# Minibinder design against a GAD-related domain-containing protein from Bacillales

Target sequence: MEHIVMSDFISIDRVTEDMCTKYSGSVPDELLNIWREFGMGTFLGGYLKLINPDDFHDILEEGYFRSEVSIPIFATSMGDIITWEDNRYVRKLNYRMGTFEGIAAGFEFFLDDLASDYFKEKYFDLAQYQEAVEQWGEPATTNVLATFHY

Starting binder: SIEEIVDPIKHLIEPIKEIRKVSSEPEEINKIIENAERIVSTESPEEIEEAANRIAETVLRLRSKLPKEEFKELEFYAYNTYRYALKLIKELRS

Computed backbone of the complex, before any changes:
């Protein structure tokens, strides 16, 4: 397991085994492992918060037509909700702008992409996050993105 | 496992088919679909790599031909198909 992007994690709460059992089969095993290892809390400089889906269920139902197949798994410091949808997609929901875009087609890909300055600039309000620090040496993710984007 | 990589690709093909239905470039989008189908029907890393590269080439051609929001949606599905194809090649060669 490689959770380098969670190196600055600040725990706010623990996750019970009851919660892990409730969501087993509905969220990626990698997320369950993160819940068990880190609990709920913030990371990525405070931009992302690993949230308890139970706390965000009503908000999702009020504003997103696909809420029945979506599990809210992160919130951003800008008020966006990131969901695990159809057991396949990571999607970012921006209710202020009314956009509901897919950002990864797999949770493992999402975790890998959190290390990418390009991904963060494209989808997050952290254009300067990791500024000039590690734009090199990104593994296969950087190479694949360059293939599609220039 | 192989199936854990192939199954996502199969599901990524379906939204590309939906885009094809409404696109001004259905023949080019069909090339993406055909190559994605080839990726899931062969065990040859060389054929998978060729098909993945053809998907990337087709997406690059379409950037200037499709409306911006349609291209953004297509690019998401095609990029992830390409990415799973690379993972499949690695698994088959291991």
């Amino acid at each position: 397991m490689e959770h380098i992007v969670m190196s600055d994690f600040i725990s706010i709460d623990r996750v019970t085994e009851d919660m892990c059992t409730k969501y087993s089969g509905s969220v990626p095993d990698e997320l369950l492992n993160i819940w068990r290892e880190f609990g709920m809390g913030t990371f990525l400089g405070g931009y992302l918060k690993l949230i308890n889906p139970d706390d965000f269920h009503d908000i999702l139902e009020e504003g997103y037509f696909r809420s029945e197949v979506s599990i809210p798994i992160f919130a951003t410091s800008m008020g966006d909700i990131i969901t695990w949808e159809d057991n396949r997609y990571v999607r970012k929901l921006n209710y202020r702008m009314g956009t509901f875009e897919g950002i990864a087609a797999g949770f493992e890909f999402f975790l890998d992409d959190l290390a990418s300055d390009y991904f963060k600039e494209k989808y997050f309000d952290l254009a300067q996050y990791q500024e000039a620090v590690e734009q090199w040496g990104e593994p296969a993710t950087t190479n694949v993105l360059a293939t599609f984007h220039y | 496992s192989i199936e854990e990589i192939v199954d996502p690709i199969k599901h990524l093909i379906e939204p590309i088919k939906e885009i094809r239905k409404v696109s001004s470039e259905p023949e080019e989008i069909n090339k993406i679909i055909e190559n994605a189908e080839r990726i899931v029907s062969t065990e040859s890393p060389e054929e998978i790599e060729e098909a993945a590269n053809r998907i990337a080439e087709t997406v690059l051609r379409l950037r200037s031909k499709l409306p911006k929001e349609e291209f953004k949606e297509l690019e998401f599905y095609a990029y992830n198909t390409y990415r799973y194809a690379l993972k499949l090649i690695k698994e088959l060669r291991s």

All structures and effects described here are computed, and none has been confirmed by experiment.

1. K72R, F76Q and Y82E, all in binder helix 4, make predicted binding far weaker. In the starting design, Lys72 forms a salt bridge with target Glu101, Phe76 rests against target Tyr89 and Gly102 through Ala105, and Tyr82 meets target Val144 and Phe148. The variant cannot be placed reliably. Trading aromatic rings for polar groups probably costs nonpolar contact, and the starting design remains the incumbent.

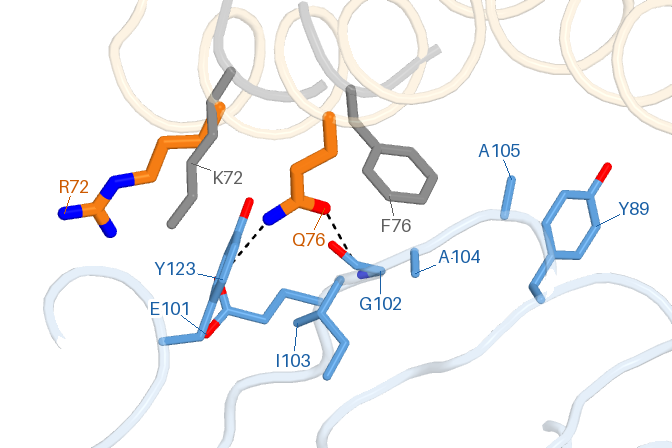
F76Q and K72R near target Tyr89, Glu101 and Gly102 through Ala105, with old side chains gray, new ones orange and target residues blue. Only one of the repeated predictions is pictured each time, with dashes for its possible hydrogen bonds; the description keeps to bonds found in a majority of the models.

2. With A56L in helix 3 and N80S in helix 4, computed binding goes up. Ala56 only grazes target Phe148, and leucine makes no persistent target contact. Asn80 hydrogen-bonds to the backbone of target Ala105, which the shorter serine just brushes. The contacts do not explain the gain. Both mutations carry forward.

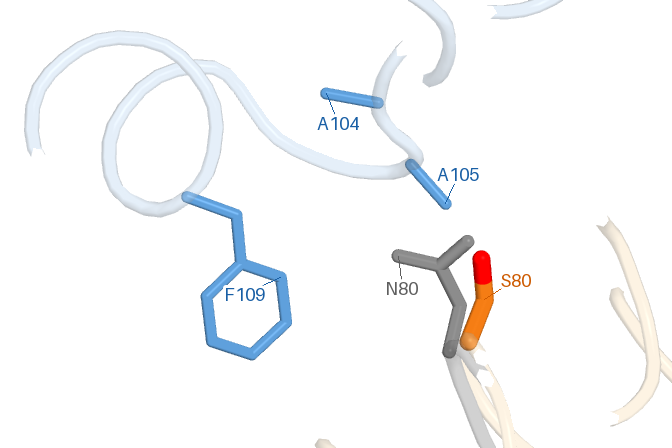
N80S beside target Ala104, Ala105 and Phe109.

3. The helix 4 combination F76R, Y77E and R83M is computed to be highly unfavorable. The incumbent's Phe76 and Tyr77 both lean on target Tyr89, while its Arg83 lies against target Phe109 and pairs with Asp113. No dependable complex emerges, plausibly because charges replace the rings and methionine cannot form the salt bridge.

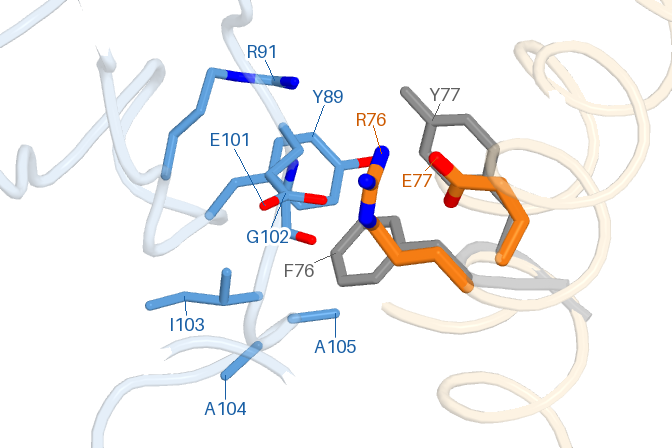
F76R and Y77E, overlaid on the earlier pose, near target Tyr89, Arg91 and Gly102 through Ala105.

4. F76S with K87A is expected to reduce affinity sharply. Serine is probably too small to cover the target strand around Gly102 as Phe76 does, and alanine cannot keep the salt bridge from Lys87, farther along helix 4, to target Glu108. The variant's position is uncertain, and either loss could be responsible.

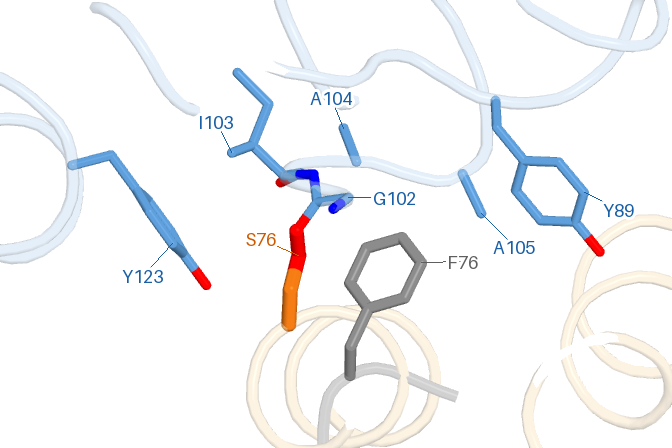
F76S facing target Tyr89 and Gly102 through Ala105.

5. For Y77G and R83W, the predicted effect is strongly negative, with no trustworthy binding mode. Glycine removes the ring that meets target Tyr89 and may loosen helix 4. Tryptophan could in principle lie against target Phe109, but it lacks the charge with which Arg83 engages target Asp113.

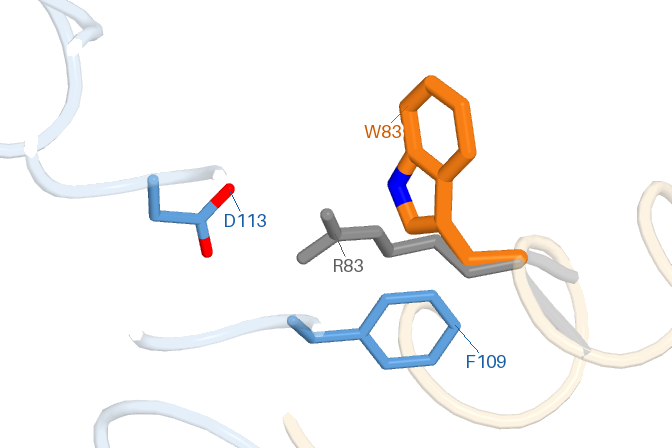
R83W, overlaid on the earlier pose, beside target Phe109 and Asp113.

6. H11Y in helix 1 and F76P in helix 4 send computed binding steeply down. The incumbent's His11 lies along target Arg88 and hydrogen-bonds to it, a fit the longer tyrosine may not reproduce. Proline removes the Phe76 ring and tends to distort helices. The variant has no well-defined placement.

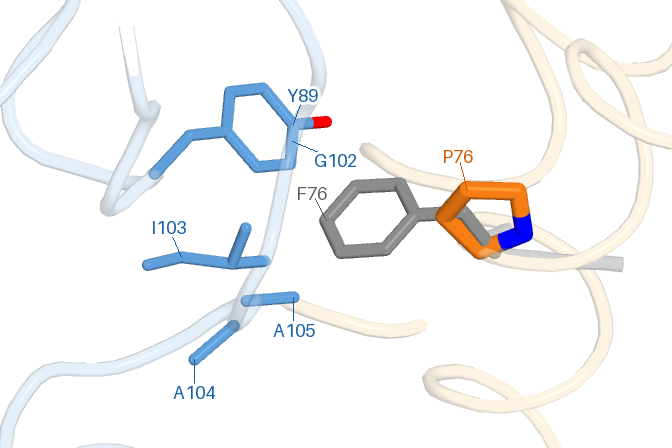
F76P, overlaid on the earlier pose, near target Tyr89 and Gly102 through Ala105.

7. Predicted binding is much weaker with E75Y and K87Y in helix 4. Glu75, which meets target His149 in the starting design, forms a salt bridge with target Lys122 in the incumbent. Tyr75 scarcely reaches that lysine, and Tyr87 gives up the pairing with target Glu108 without finding another partner. A new salt bridge from binder Glu73 to target Arg91 apparently does not compensate.

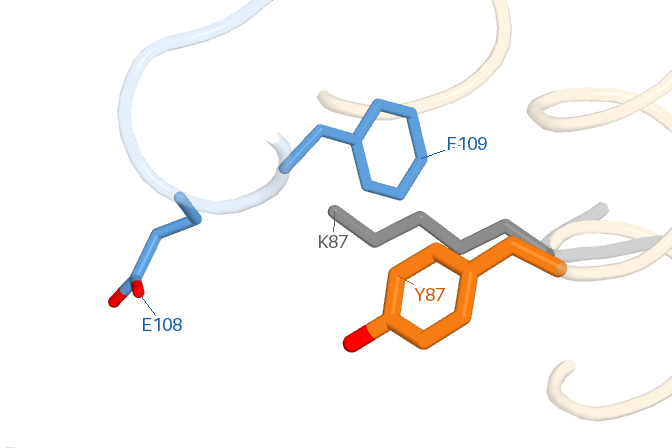
K87Y near target Glu108 and Phe109.

8. Pairing E75Y with K87H is also computed to be very unfavorable, and leaves the complex poorly defined. Histidine is shorter than lysine and mostly neutral, so it is an unlikely partner for target Glu108. The charge facing target Lys122 is again missing, so the two losses cannot be separated.

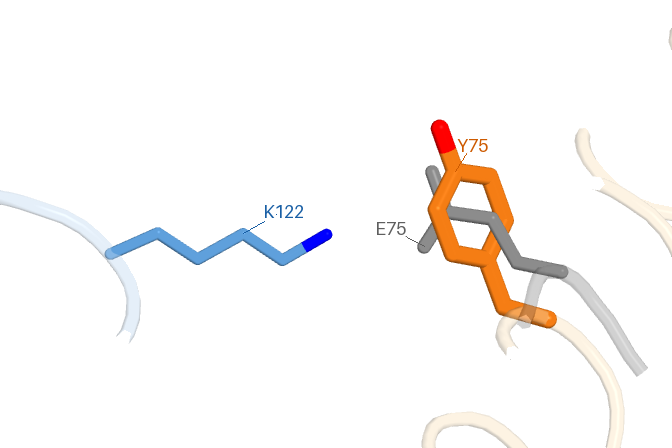
E75Y beside target Lys122.

9. P8Q and L12M in helix 1, with I33V in helix 2, are expected to enhance affinity. Pro8 has no lasting target contact, whereas glutamine lies against target Arg88 and hydrogen-bonds to it. Met12 keeps the contact that leucine makes with target Tyr89, and position 33 stays off the interface. Gln8 is the likeliest contributor, though it is not tested alone. This variant becomes the incumbent.

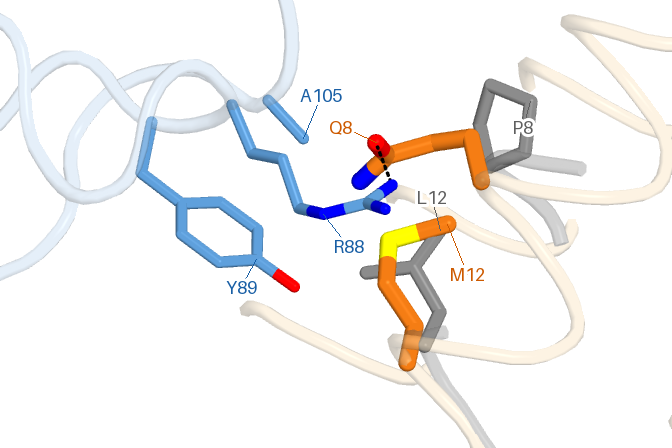
L12M and P8Q beside target Arg88, Tyr89 and Ala105.

10. E75K and F76I have a large negative predicted effect. Lysine reverses the charge facing target Lys122, and the salt bridge disappears. Ile76 still meets target Gly102 through Ala104 but misses Tyr89 and Ala105, suggesting that a branched side chain covers less than the ring. The binder shifts: its Tyr84 loses its hydrogen bond and packing with target Ala105, while its Met12 reaches target Arg88 and Ala105 and its Lys72 reaches target Tyr123.

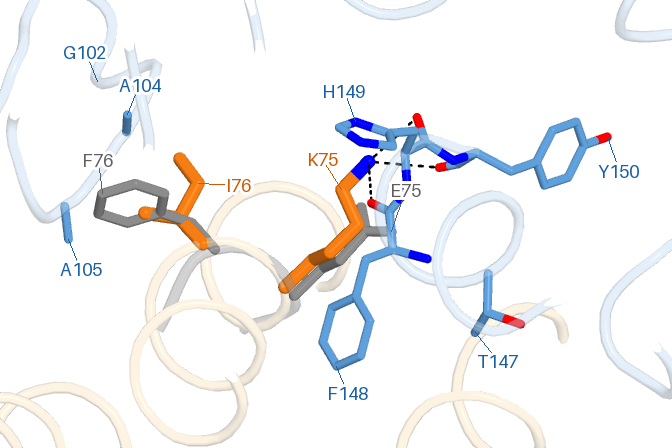
F76I and E75K, with the old binder overlaid on the new pose, near target Gly102, Ala104, Ala105 and Thr147 through Tyr150.

11. Under Q8N, M12A and S80Q, computed binding goes down markedly. Asn8 retains a hydrogen bond to target Arg88 but no longer lies against it, and Ala12 hardly reaches target Tyr89. Gln80 gains contact with target Ala104 and a hydrogen bond to the Ala105 backbone. The thinner packing from helix 1 may outweigh that gain, or glutamine may itself fit poorly.

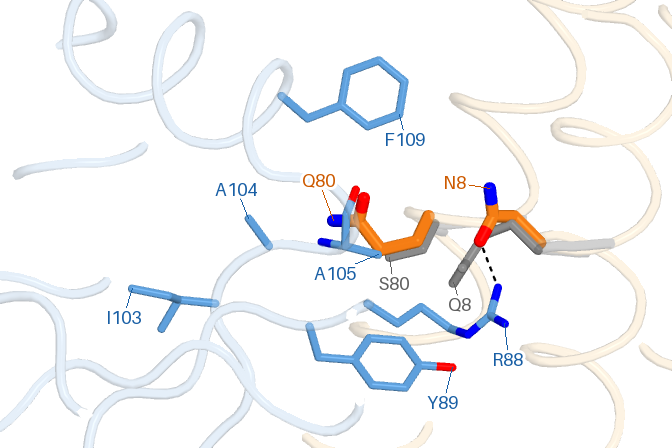
S80Q and Q8N near target Arg88, Tyr89, Ala104 and Ala105.

12. E75A, F76W and R83M together are expected to reduce affinity greatly, and the variant finds no reliable seat. Alanine and methionine remove the charges that pair with target Lys122 and Asp113. Tryptophan may be too bulky for the Phe76 site, but the accompanying mutations obscure its own effect.

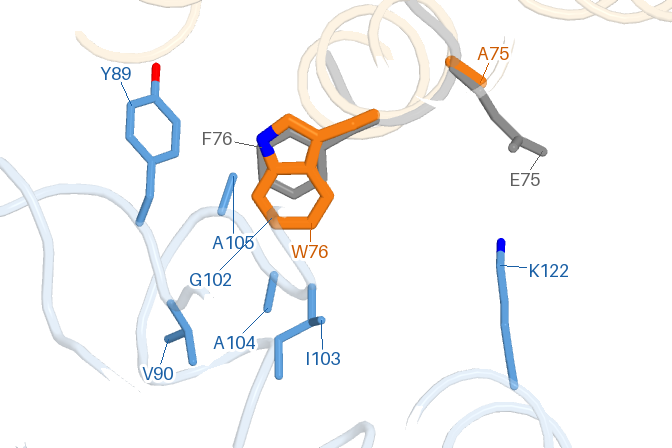
F76W and E75A, overlaid on the earlier pose, near target Tyr89, Gly102 through Ala105 and Lys122.

13. D7A and M12W, both in helix 1, leave predicted binding far weaker and the binder's placement unresolved. Alanine cannot make the salt bridge that Asp7 forms with target Arg88. A rigid tryptophan may also crowd target Tyr89, where flexible methionine fits.

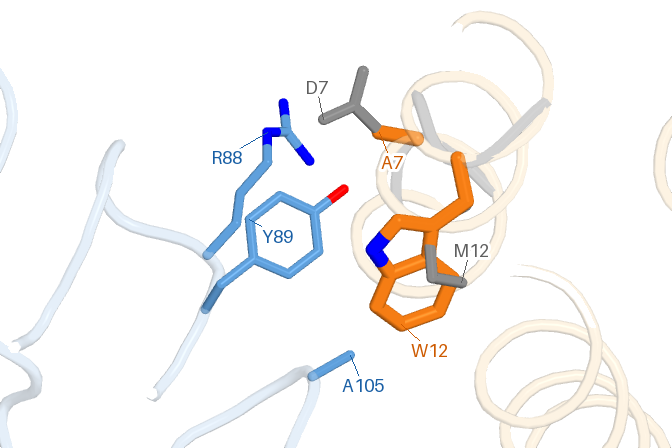
M12W and D7A, overlaid on the earlier pose, beside target Arg88, Tyr89 and Ala105.

14. L60E in helix 3 with S80D in helix 4 is computed to be favorable. Position 60 makes no sustained target contact before or after. Where serine just brushes target Ala105, aspartate hydrogen-bonds to its backbone and sits against both Ala105 and Phe109. Binder Gln8 gains hydrogen bonds to the backbone of target Arg88 and Ala105, and binder Arg63 gains one to target Tyr118. Asp80 may seat the binder more closely, although an indirect role for Glu60 remains possible. Both mutations join the incumbent.

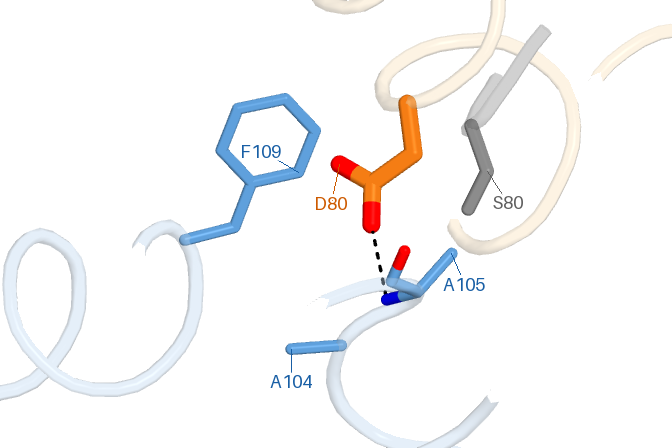
S80D beside target Ala104, Ala105 and Phe109.

15. The predicted effect of F76Y and K87R is strongly negative. The incumbent's Lys87 now rests against target Phe109, and arginine keeps its charge but has a broader tip. Tyrosine adds a hydroxyl that may be hard to accommodate where Phe76 meets the target strand. With no credible complex to inspect, neither explanation is established.

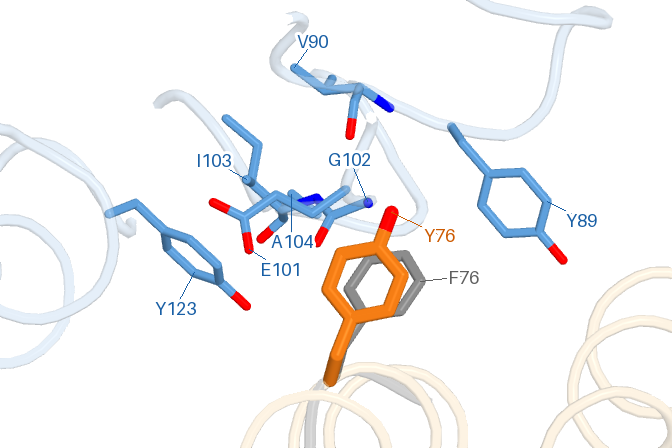
F76Y, overlaid on the earlier pose, near target Tyr89, Val90 and Glu101 through Ala104.

16. D7L with H11F is expected to reduce affinity substantially, and yields no dependable arrangement. Both original side chains engage target Arg88, Asp7 through a salt bridge and His11 through a hydrogen bond and packing. Their nonpolar replacements probably leave the arginine short of polar partners.

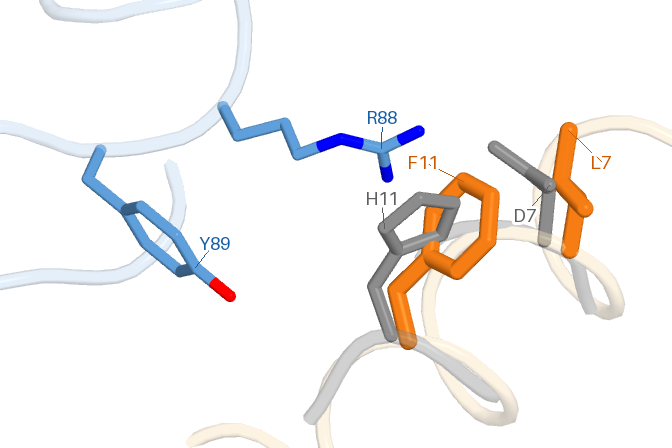
H11F and D7L, overlaid on the earlier pose, beside target Arg88 and Tyr89.

17. With K72T and D80N, predicted binding is weaker. The incumbent's Lys72 pairs with target Glu101, hydrogen-bonds to the backbone of target Lys122, and lies along Lys122 and Tyr123. The short threonine only grazes Glu101. Asn80 still touches target Ala105 but loses the hydrogen bond and the Phe109 contact. The backbone hydrogen bonds from binder Gln8 and the link from binder Arg63 to target Tyr118 also vanish. Either mutation could be responsible, and the incumbent stands.

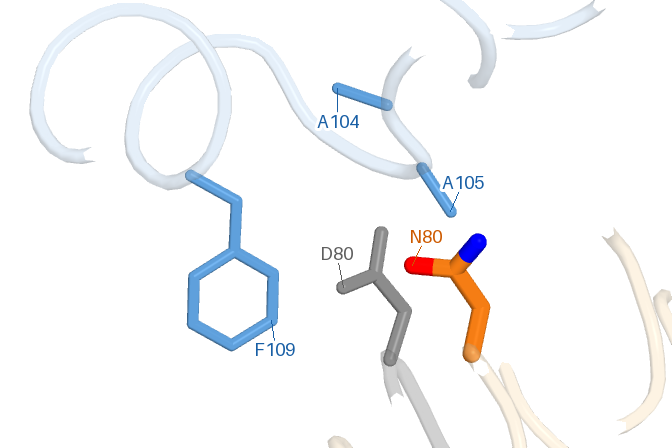
D80N beside target Ala104, Ala105 and Phe109.

The best design is variant 14, which differs from the start by P8Q, L12M, I33V, A56L, L60E and N80D. Its interface is modelled with confidence, and its predicted binding is far stronger than that of the starting design.

Final binder: SIEEIVDQIKHMIEPIKEIRKVSSEPEEINKIVENAERIVSTESPEEIEEAANRILETVERLRSKLPKEEFKELEFYAYDTYRYALKLIKELRS

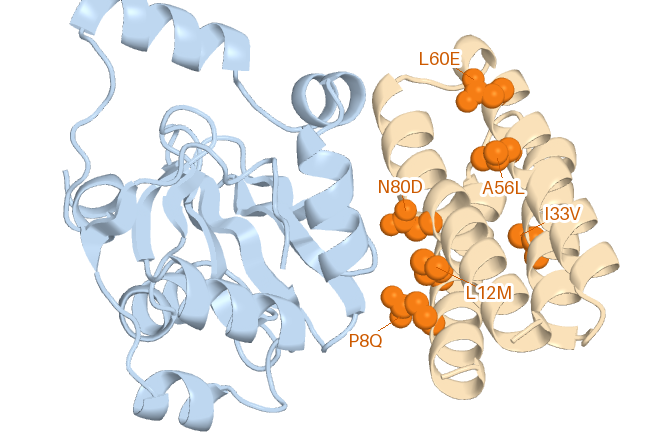
The final complex, with the target pale blue, the binder pale orange and side chains that differ from the start shown as orange spheres.

Every variant combines mutations, so individual preferences are inferences. The predictions favor phenylalanine at binder position 76, covering target Tyr89 and Gly102 through Ala105. Every variant that replaces it fares much worse, even with another aromatic residue. Binder Tyr77 and a flexible nonpolar residue at 12, methionine in the best design, complete the packing around target Tyr89.

Around target Arg88, the predictions favor polar partners from binder Asp7, Gln8 and His11. At target Ala105 and Phe109, they favor side chains that both pack and hydrogen-bond to the Ala105 backbone, as binder Asp80 and Tyr84 do. Complementary charges flank these contacts: binder Lys72 with target Glu101, binder Glu75 with target Lys122, and binder Arg83 with target Asp113. Binder Arg83 and Lys87 also lie against target Phe109, while binder Arg63 and Glu75 hydrogen-bond to target Tyr118.

The predictions argue against removing or reversing those charges, replacing Lys87, putting alanine or tryptophan at 12, surrounding target Arg88 with nonpolar groups, or introducing glycine or proline into the binding face of helix 4.